User: The target is a gamma-glutamylcyclotransferase AIG2-like domain-containing protein from Bacteroidota: MLRSRLEKRVGTVDDLGNAMLSGHKIFFNKISSTDGTGKANIISYEEENVMGVVYSLTAEQIDILDKSEGGYNRITILVMLNNNLVEMETYIAKANRINNELLPTKEYRQYLIDGASEHVFPQDYIEMFNTHETSD

The starting minibinder is: MELYKYRYQTPEGEWRSIFFGVVKEEDGYVLMIQYIDPKKNGYYEPKIIRARTRDELLREAREFFREIGMSEEDVEAVLRIITEDLDRQ

In silico complex, binder last:
Amino acid sequence: MLRSRLEKRVGTVDDLGNAMLSGHKIFFNKISSTDGTGKANIISYEEENVMGVVYSLTAEQIDILDKSEGGYNRITILVMLNNNLVEMETYIAKANRINNELLPTKEYRQYLIDGASEHVFPQDYIEMFNTHETSD
Amino acid sequence: MELYKYRYQTPEGEWRSIFFGVVKEEDGYVLMIQYIDPKKNGYYEPKIIRARTRDELLREAREFFREIGMSEEDVEAVLRIITEDLDRQ
């Protein structure tokens, strides 16, 4: 997630760096309660990896974030961070909020592109988002 | 730390995968396992096995690998990967 967007919601956070979740892929298949478009979700996908950023949040910040992440469950996953396999929490769409026909908005897609760019993710990974179809 | 992938077939014929890594620490061993089931959309808790000796680690790992449906051949293959990795640390 783009750091500035996260900090707008919860205040100042610590950026702990880039991490990789093996055997998963990002889809835009979680329905937005705000506009009905597709939001990011992580699905098991054996041959793919998800790149992300780990942030350290306080308990109060997590409570705020949980309220803004409607339709998701917070779960524990293993990610590779700084050459170590570590436990982290992420958000996974609730089963009844998944619709594989959804598309993200250009604005939402751009947030993911900007977050990936500011953390210098591989260009071919970023291009996956640039070529993803949008609702608008 | 090196991350390994192992793909296996359950007795019911379903394909599964794990991603795993093992590390020798000052006072023991840690084996960390991420379980992948492509037919499930739900949450999977990581499996973390901590043991003070290599024998204890391998015994607990064998038990878990059997529990998630590995054949004895697959169990032995994965345990070989784990022991060879530990030998290089």

Where do they meet?

Advisor: The target offers strands around Ser22, Ile75 to Met80 and Asn84 to Glu87, plus loop residues such as Gly23, Glu46 and Asn83. The binder faces them with a four-stranded sheet and loops. All structures and binding outcomes here are computed, not measured.

User: Should I prioritize Tyr43→Arg in the binder?

Advisor: Not on this design; predicted binding falls sharply. The loop tyrosine packs on the target's Ile75 and Thr76, and with arginine no reliable complex emerges. The ring may be needed here to cover that patch.

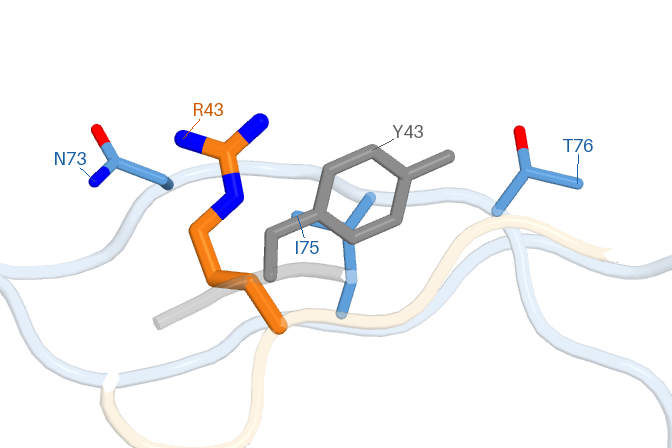
Tyr43→Arg near target Ile75 and Thr76, with the old side chain gray, the new one orange and target residues blue. In every panel, a dashed line is a polar contact in that particular model; some don't hold up in repeat predictions, and the text doesn't count them.

User: How would you tag Arg7→Ala: better, worse or tie?

Advisor: Worse, by prediction. Alanine cannot keep this first-strand arginine's salt bridge to the target's Glu46, a likely cause. The binder's Lys5 also stops packing on Glu46, and its Met1 on target Asn84.

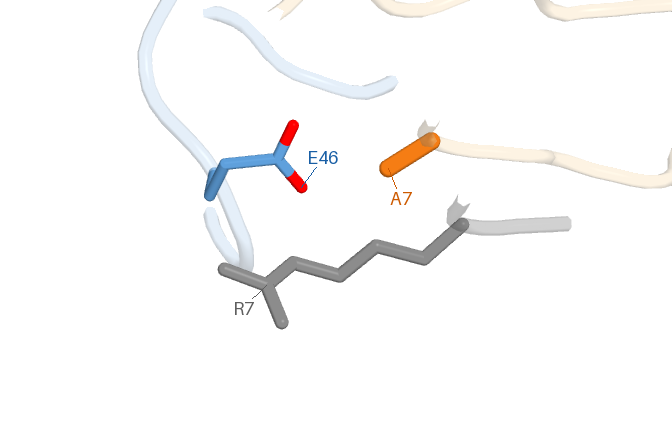
Arg7→Ala beside target Glu46.

User: What happens with Ser17→Ala plus Val30→Glu?

Advisor: Predicted binding gets much weaker, with no dependable pose. Second-strand Ser17 loses the hydroxyl that hydrogen-bonds to target Glu46. Third-strand Val30 has no steady target contact, but glutamate could disturb the sheet. This trial cannot separate the two.

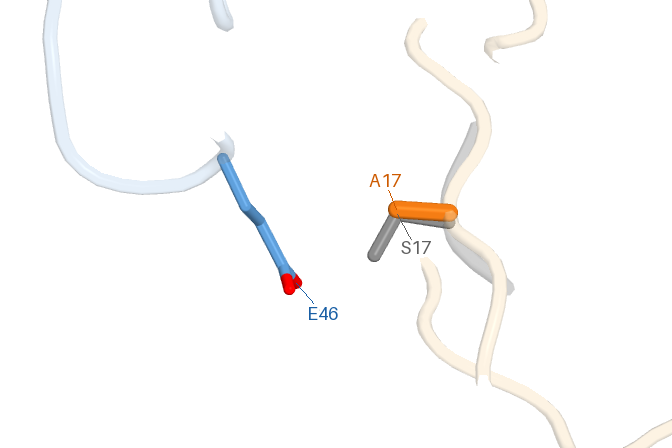
Ser17→Ala beside target Glu46.

User: Does Arg7→Thr with Ile48→Pro weaken binding?

Advisor: Yes, severely in the model, which cannot place the binder confidently. Threonine gives up the salt bridge to target Glu46. Proline replaces a residue that packs on target Glu87 and may distort the fourth strand.

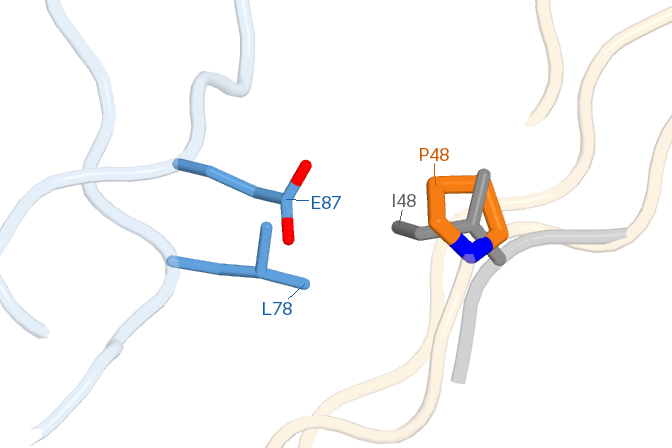
Ile48→Pro near target Leu78 and Glu87, with the variant overlaid on the earlier pose.

User: Is Phe19→Asn worth prioritizing?

Advisor: No; expected binding drops steeply and the pose becomes uncertain. This second-strand ring lies against the target's Ser22 and Gly23. Glycine leaves backbone exposed for a flat ring to cover, which small, polar asparagine probably does poorly.

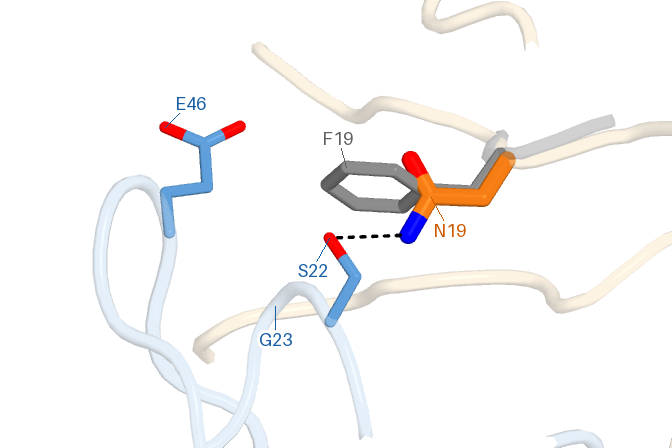
Phe19→Asn near target Ser22, Gly23 and Glu46.

User: Which tag does Met32→Lys get?

Advisor: Better, as predicted, so it becomes the working design. Third-strand methionine packs only on target Leu85. Lysine keeps that, reaches Leu78, hydrogen-bonds to Leu85's backbone and forms a salt bridge with Glu87. A hydrocarbon stem with a charged tip seems well suited to leucines bordered by an acid.

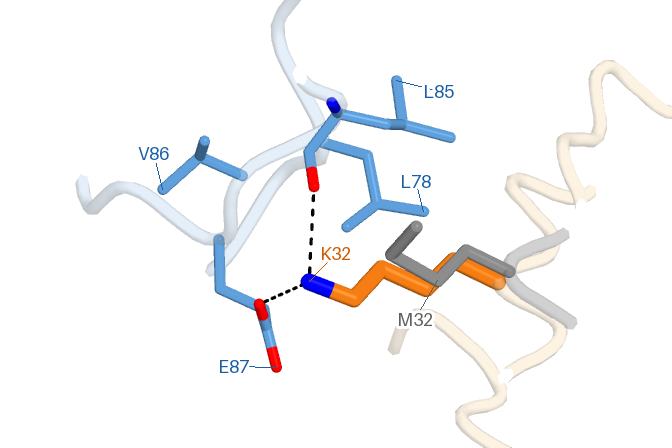
Met32→Lys among target Leu78, Leu85 and Glu87.

User: What if we add Asn41→Pro and Tyr43→Arg?

Advisor: Predicted binding is roughly unchanged, so neither is kept. Loop position 41 makes no steady contact either way. Arginine keeps tyrosine's packing on target Ile75 but drops its hydrogen bond to Thr76's backbone. Binder Pro46 leaves target Ile77, while binder Gly42 and Tyr44 gain contacts around target Ser44, perhaps compensating.

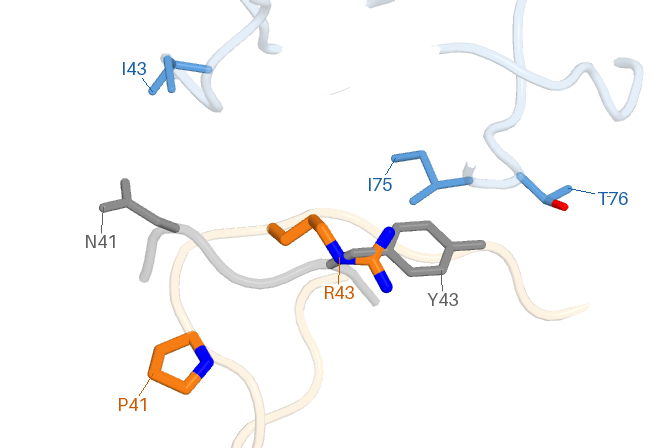
Tyr43→Arg and Asn41→Pro near target Ile43, Ile75 and Thr76.

User: Do Gln34→Val and Ile36→Met together weaken binding?

Advisor: Yes, the model predicts a large loss and no trustworthy pose. Third-strand Gln34 packs on target Leu78 and hydrogen-bonds to its backbone, a bond valine's side chain cannot make. Loop residue Ile36 only grazes the target around Gly23, though its replacement could also contribute.

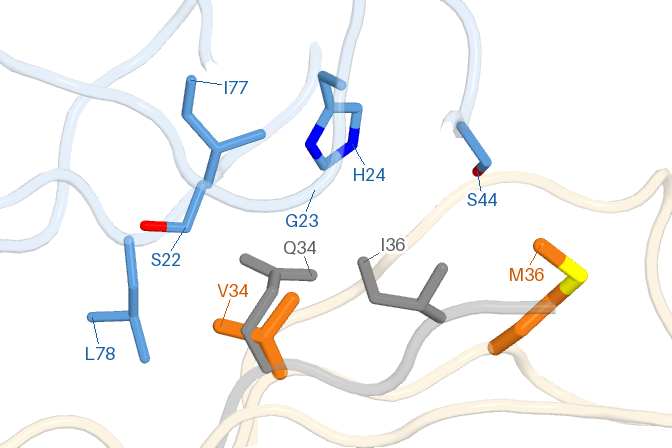
Gln34→Val and Ile36→Met near target Ser22, Gly23 and Leu78.

User: Should I prioritize Arg7→Tyr?

Advisor: No, computed binding falls. Tyrosine packs on target Glu46 but forms no salt bridge, and binder Ser17 loses its hold on that glutamate. As with alanine, the missing positive charge probably matters.

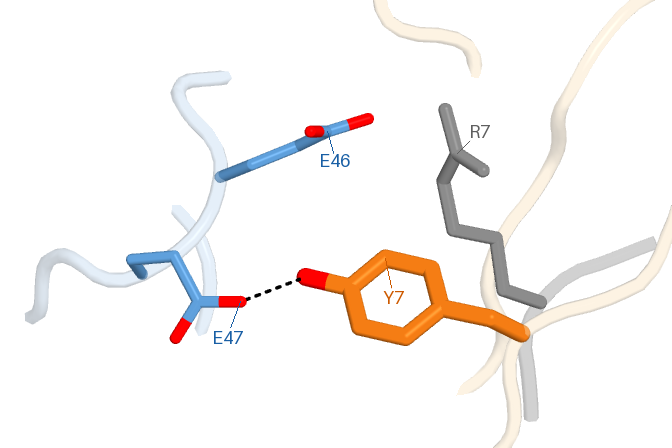
Arg7→Tyr beside target Glu46 and Glu47.

User: Better, worse or tie for Gln34→Trp?

Advisor: Predicted far worse, without a credible complex. Tryptophan is probably too bulky to reproduce glutamine's fit and backbone hydrogen bond at target Leu78.

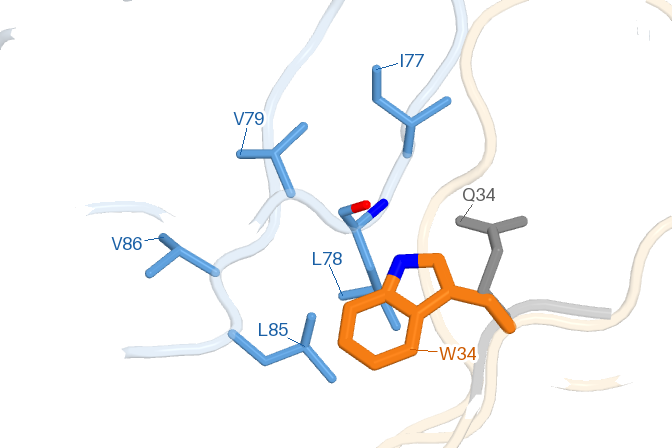
Gln34→Trp near target Ile77, Leu78 and Leu85, superimposed on the earlier pose.

User: What comes of Met1→His with Tyr43→Lys?

Advisor: Modelled binding weakens greatly, and no pose is convincing. Met1 hydrogen-bonds through its backbone to target Asn83 and packs on Asn84 and Leu85; Tyr43 contacts target Ile75 and Thr76. Either substitution might spoil that packing.

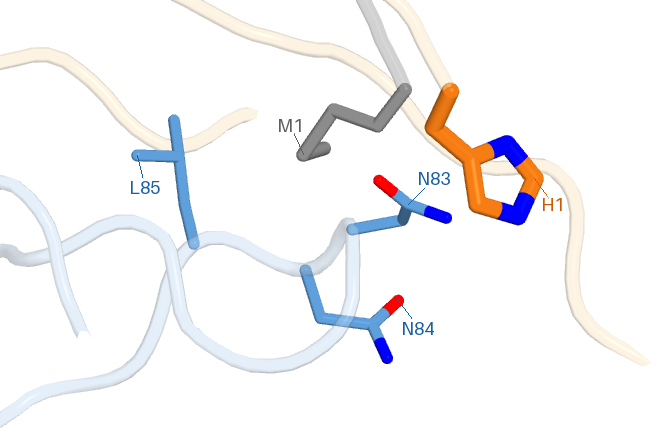
Met1→His beside target Asn83, Asn84 and Leu85.

User: Does Lys5→His weaken binding?

Advisor: No, predicted binding looks unaffected, and the working design stays. Histidine in the first strand still packs on target Glu46 but loses the salt bridges to Glu46 and Glu47, while binder Asn41 picks up target Ile43. This charge seems more dispensable than Arg7's.

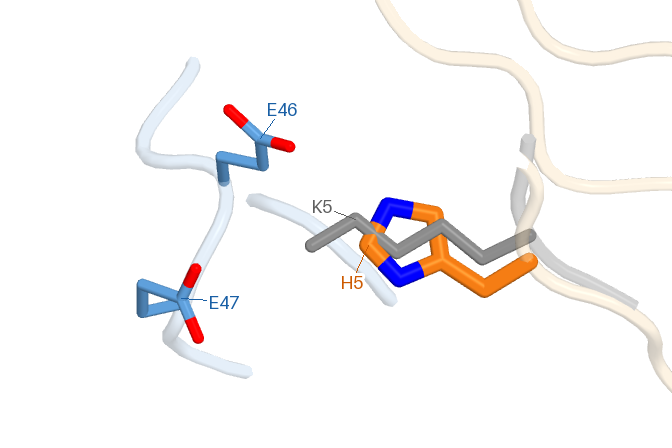
Lys5→His beside target Glu46 and Glu47.

User: Would you prioritize Gly21→Ala with Pro46→Val?

Advisor: Yes; predicted binding rises, and both join the working design. In the second strand, alanine packs on target Leu85, which glycine hardly reaches. Valine keeps proline's contacts with target Thr76, Ile77 and Leu78 and may suit the fourth strand better. Neither can be credited alone.

Other binder residues adjust too: Gln34 trades target Leu78 for Ser22's backbone, Lys32 packs on target Glu87, Tyr44 gains target Gly23, and Tyr43 leaves target Ile75.

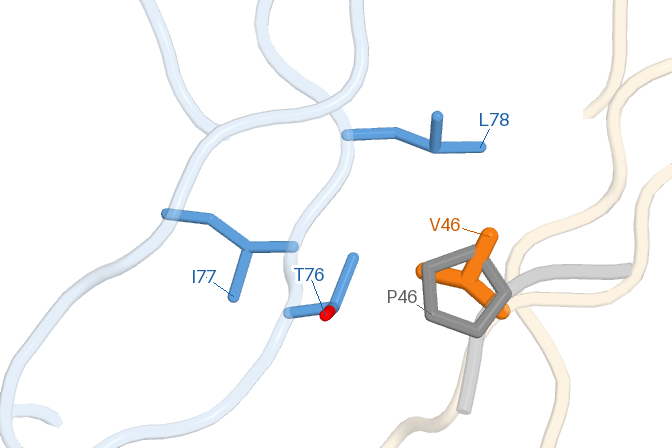
Pro46→Val against target Thr76, Ile77 and Leu78.

User: How do you tag Gln34→Asp plus Ile48→Thr?

Advisor: Far worse in prediction, with no secure pose. Aspartate is shorter and lacks the amide that can donate a hydrogen bond to target Ser22's backbone. Threonine offers less packing surface to target Glu87. Either could be responsible.

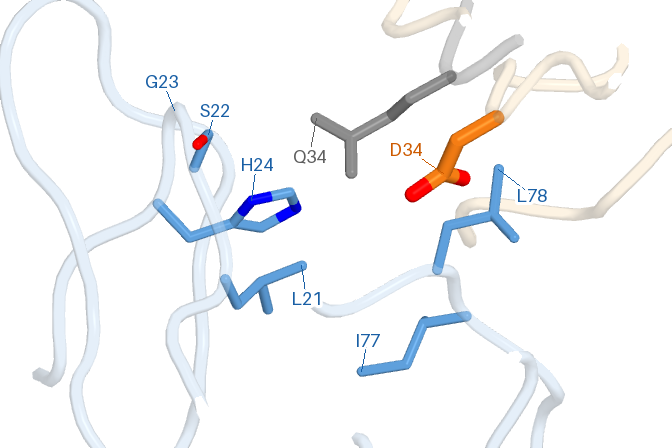
Gln34→Asp near target Ser22, Gly23 and Leu78.

User: What happens if we now combine Ser17→Ala and Tyr43→Arg?

Advisor: Predicted binding improves, and both enter the working design. Alanine loses the hydrogen bond to target Glu46 but still packs there, now joined by binder Arg7. Tyr43 by this stage only brushes the target, whereas arginine packs on Ile75.

Both substitutions appear in earlier steep losses, so context seems to matter: tyrosine now has little contact to lose, and Val30→Glu is absent. Their separate contributions are unknown.

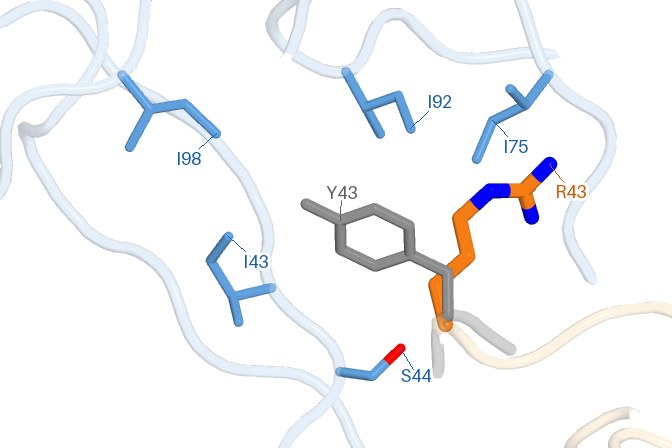
Tyr43→Arg near target Ser44, Ile75 and Ile98.

User: Does Ala21→Leu with Ile48→Asn weaken binding?

Advisor: Yes, markedly by prediction, leaving the pose unresolved. Leucine may crowd target Leu85 where alanine fits, and asparagine may lose isoleucine's packing on target Glu87.

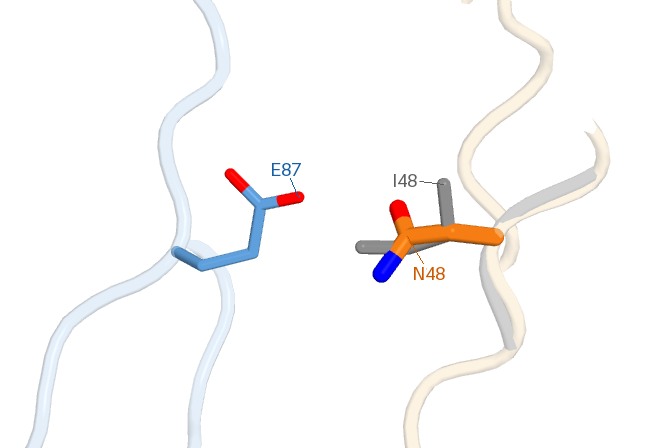
Ile48→Asn beside target Glu87, with the variant placed on the earlier pose.

User: Should Lys32→Leu with Tyr44→Phe be a priority?

Advisor: No; expected binding plunges, with no reliable placement. Leucine cannot make lysine's polar bonds to target Leu85 and Glu87. Phenylalanine removes the hydroxyl from a loop residue that packs on target Gly23, His24 and Ser44. The lysine's earlier benefit makes its loss a plausible cause, though unproven.

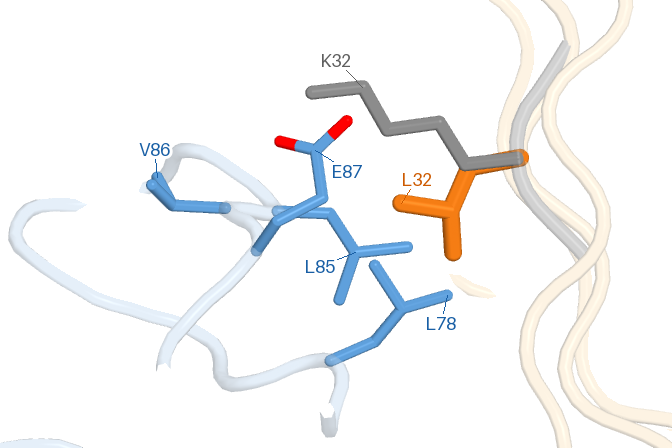
Lys32→Leu near target Leu78, Leu85 and Glu87, mapped onto the earlier pose.

User: And the tag for Phe19→Tyr?

Advisor: Worse, as computed. Tyrosine keeps the packing on target Ser22 and Gly23 and adds a hydrogen bond to Glu46's backbone, so the contacts do not explain the decline.

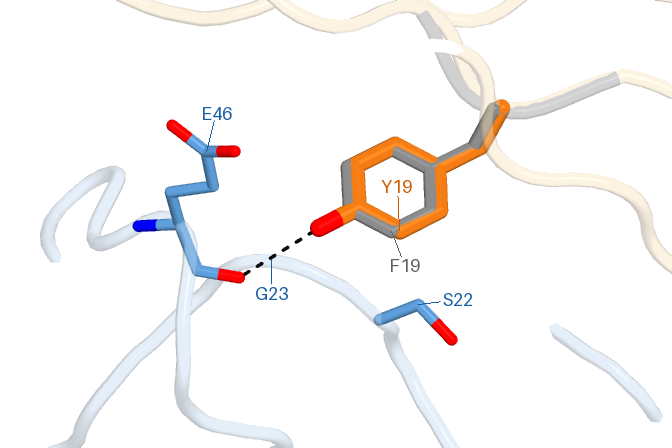
Phe19→Tyr near target Ser22, Gly23 and Glu46.

User: Which design is best overall?

Advisor: The one carrying Ser17→Ala, Gly21→Ala, Met32→Lys, Tyr43→Arg and Pro46→Val. It has a confidently modelled interface and is predicted to bind far better than the start: MELYKYRYQTPEGEWRAIFFAVVKEEDGYVLKIQYIDPKKNGRYEVKIIRARTRDELLREAREFFREIGMSEEDVEAVLRIITEDLDRQ

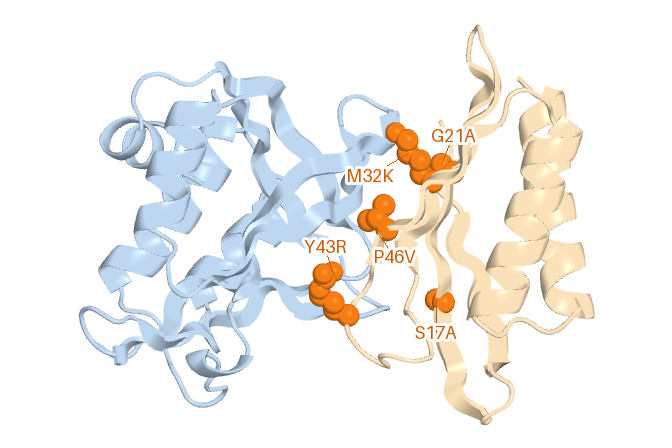
The final complex, with the target pale blue, the binder pale orange and changed side chains as orange spheres.

User: So what does this target want from a binder?

Advisor: The predictions favor positive side chains facing its acids: Arg7 at target Glu46, and Lys32 reaching across target Leu78 and Leu85 to Glu87. They favor Phe19 over the target's Ser22 and Gly23, and Gln34 as a hydrogen-bonding partner for its backbone.

Compact nonpolar residues suit the strand contacts: Ala21 at target Leu85, Val46 along target Thr76 to Leu78, and Ile48 at target Glu87, though none is tested alone. Met1 and Tyr44 provide further packing, Lys5 tolerates histidine, and the pairing of Ala17 with Arg43 helps in the adjusted interface.

The predictions disfavor removing Arg7's charge, putting asparagine or tyrosine at 19, or placing tryptophan at 34. Other replacements at 34 and 48, leucine at 21 or 32, histidine at 1 and phenylalanine at 44 also warrant caution, although they fare badly only as parts of paired substitutions.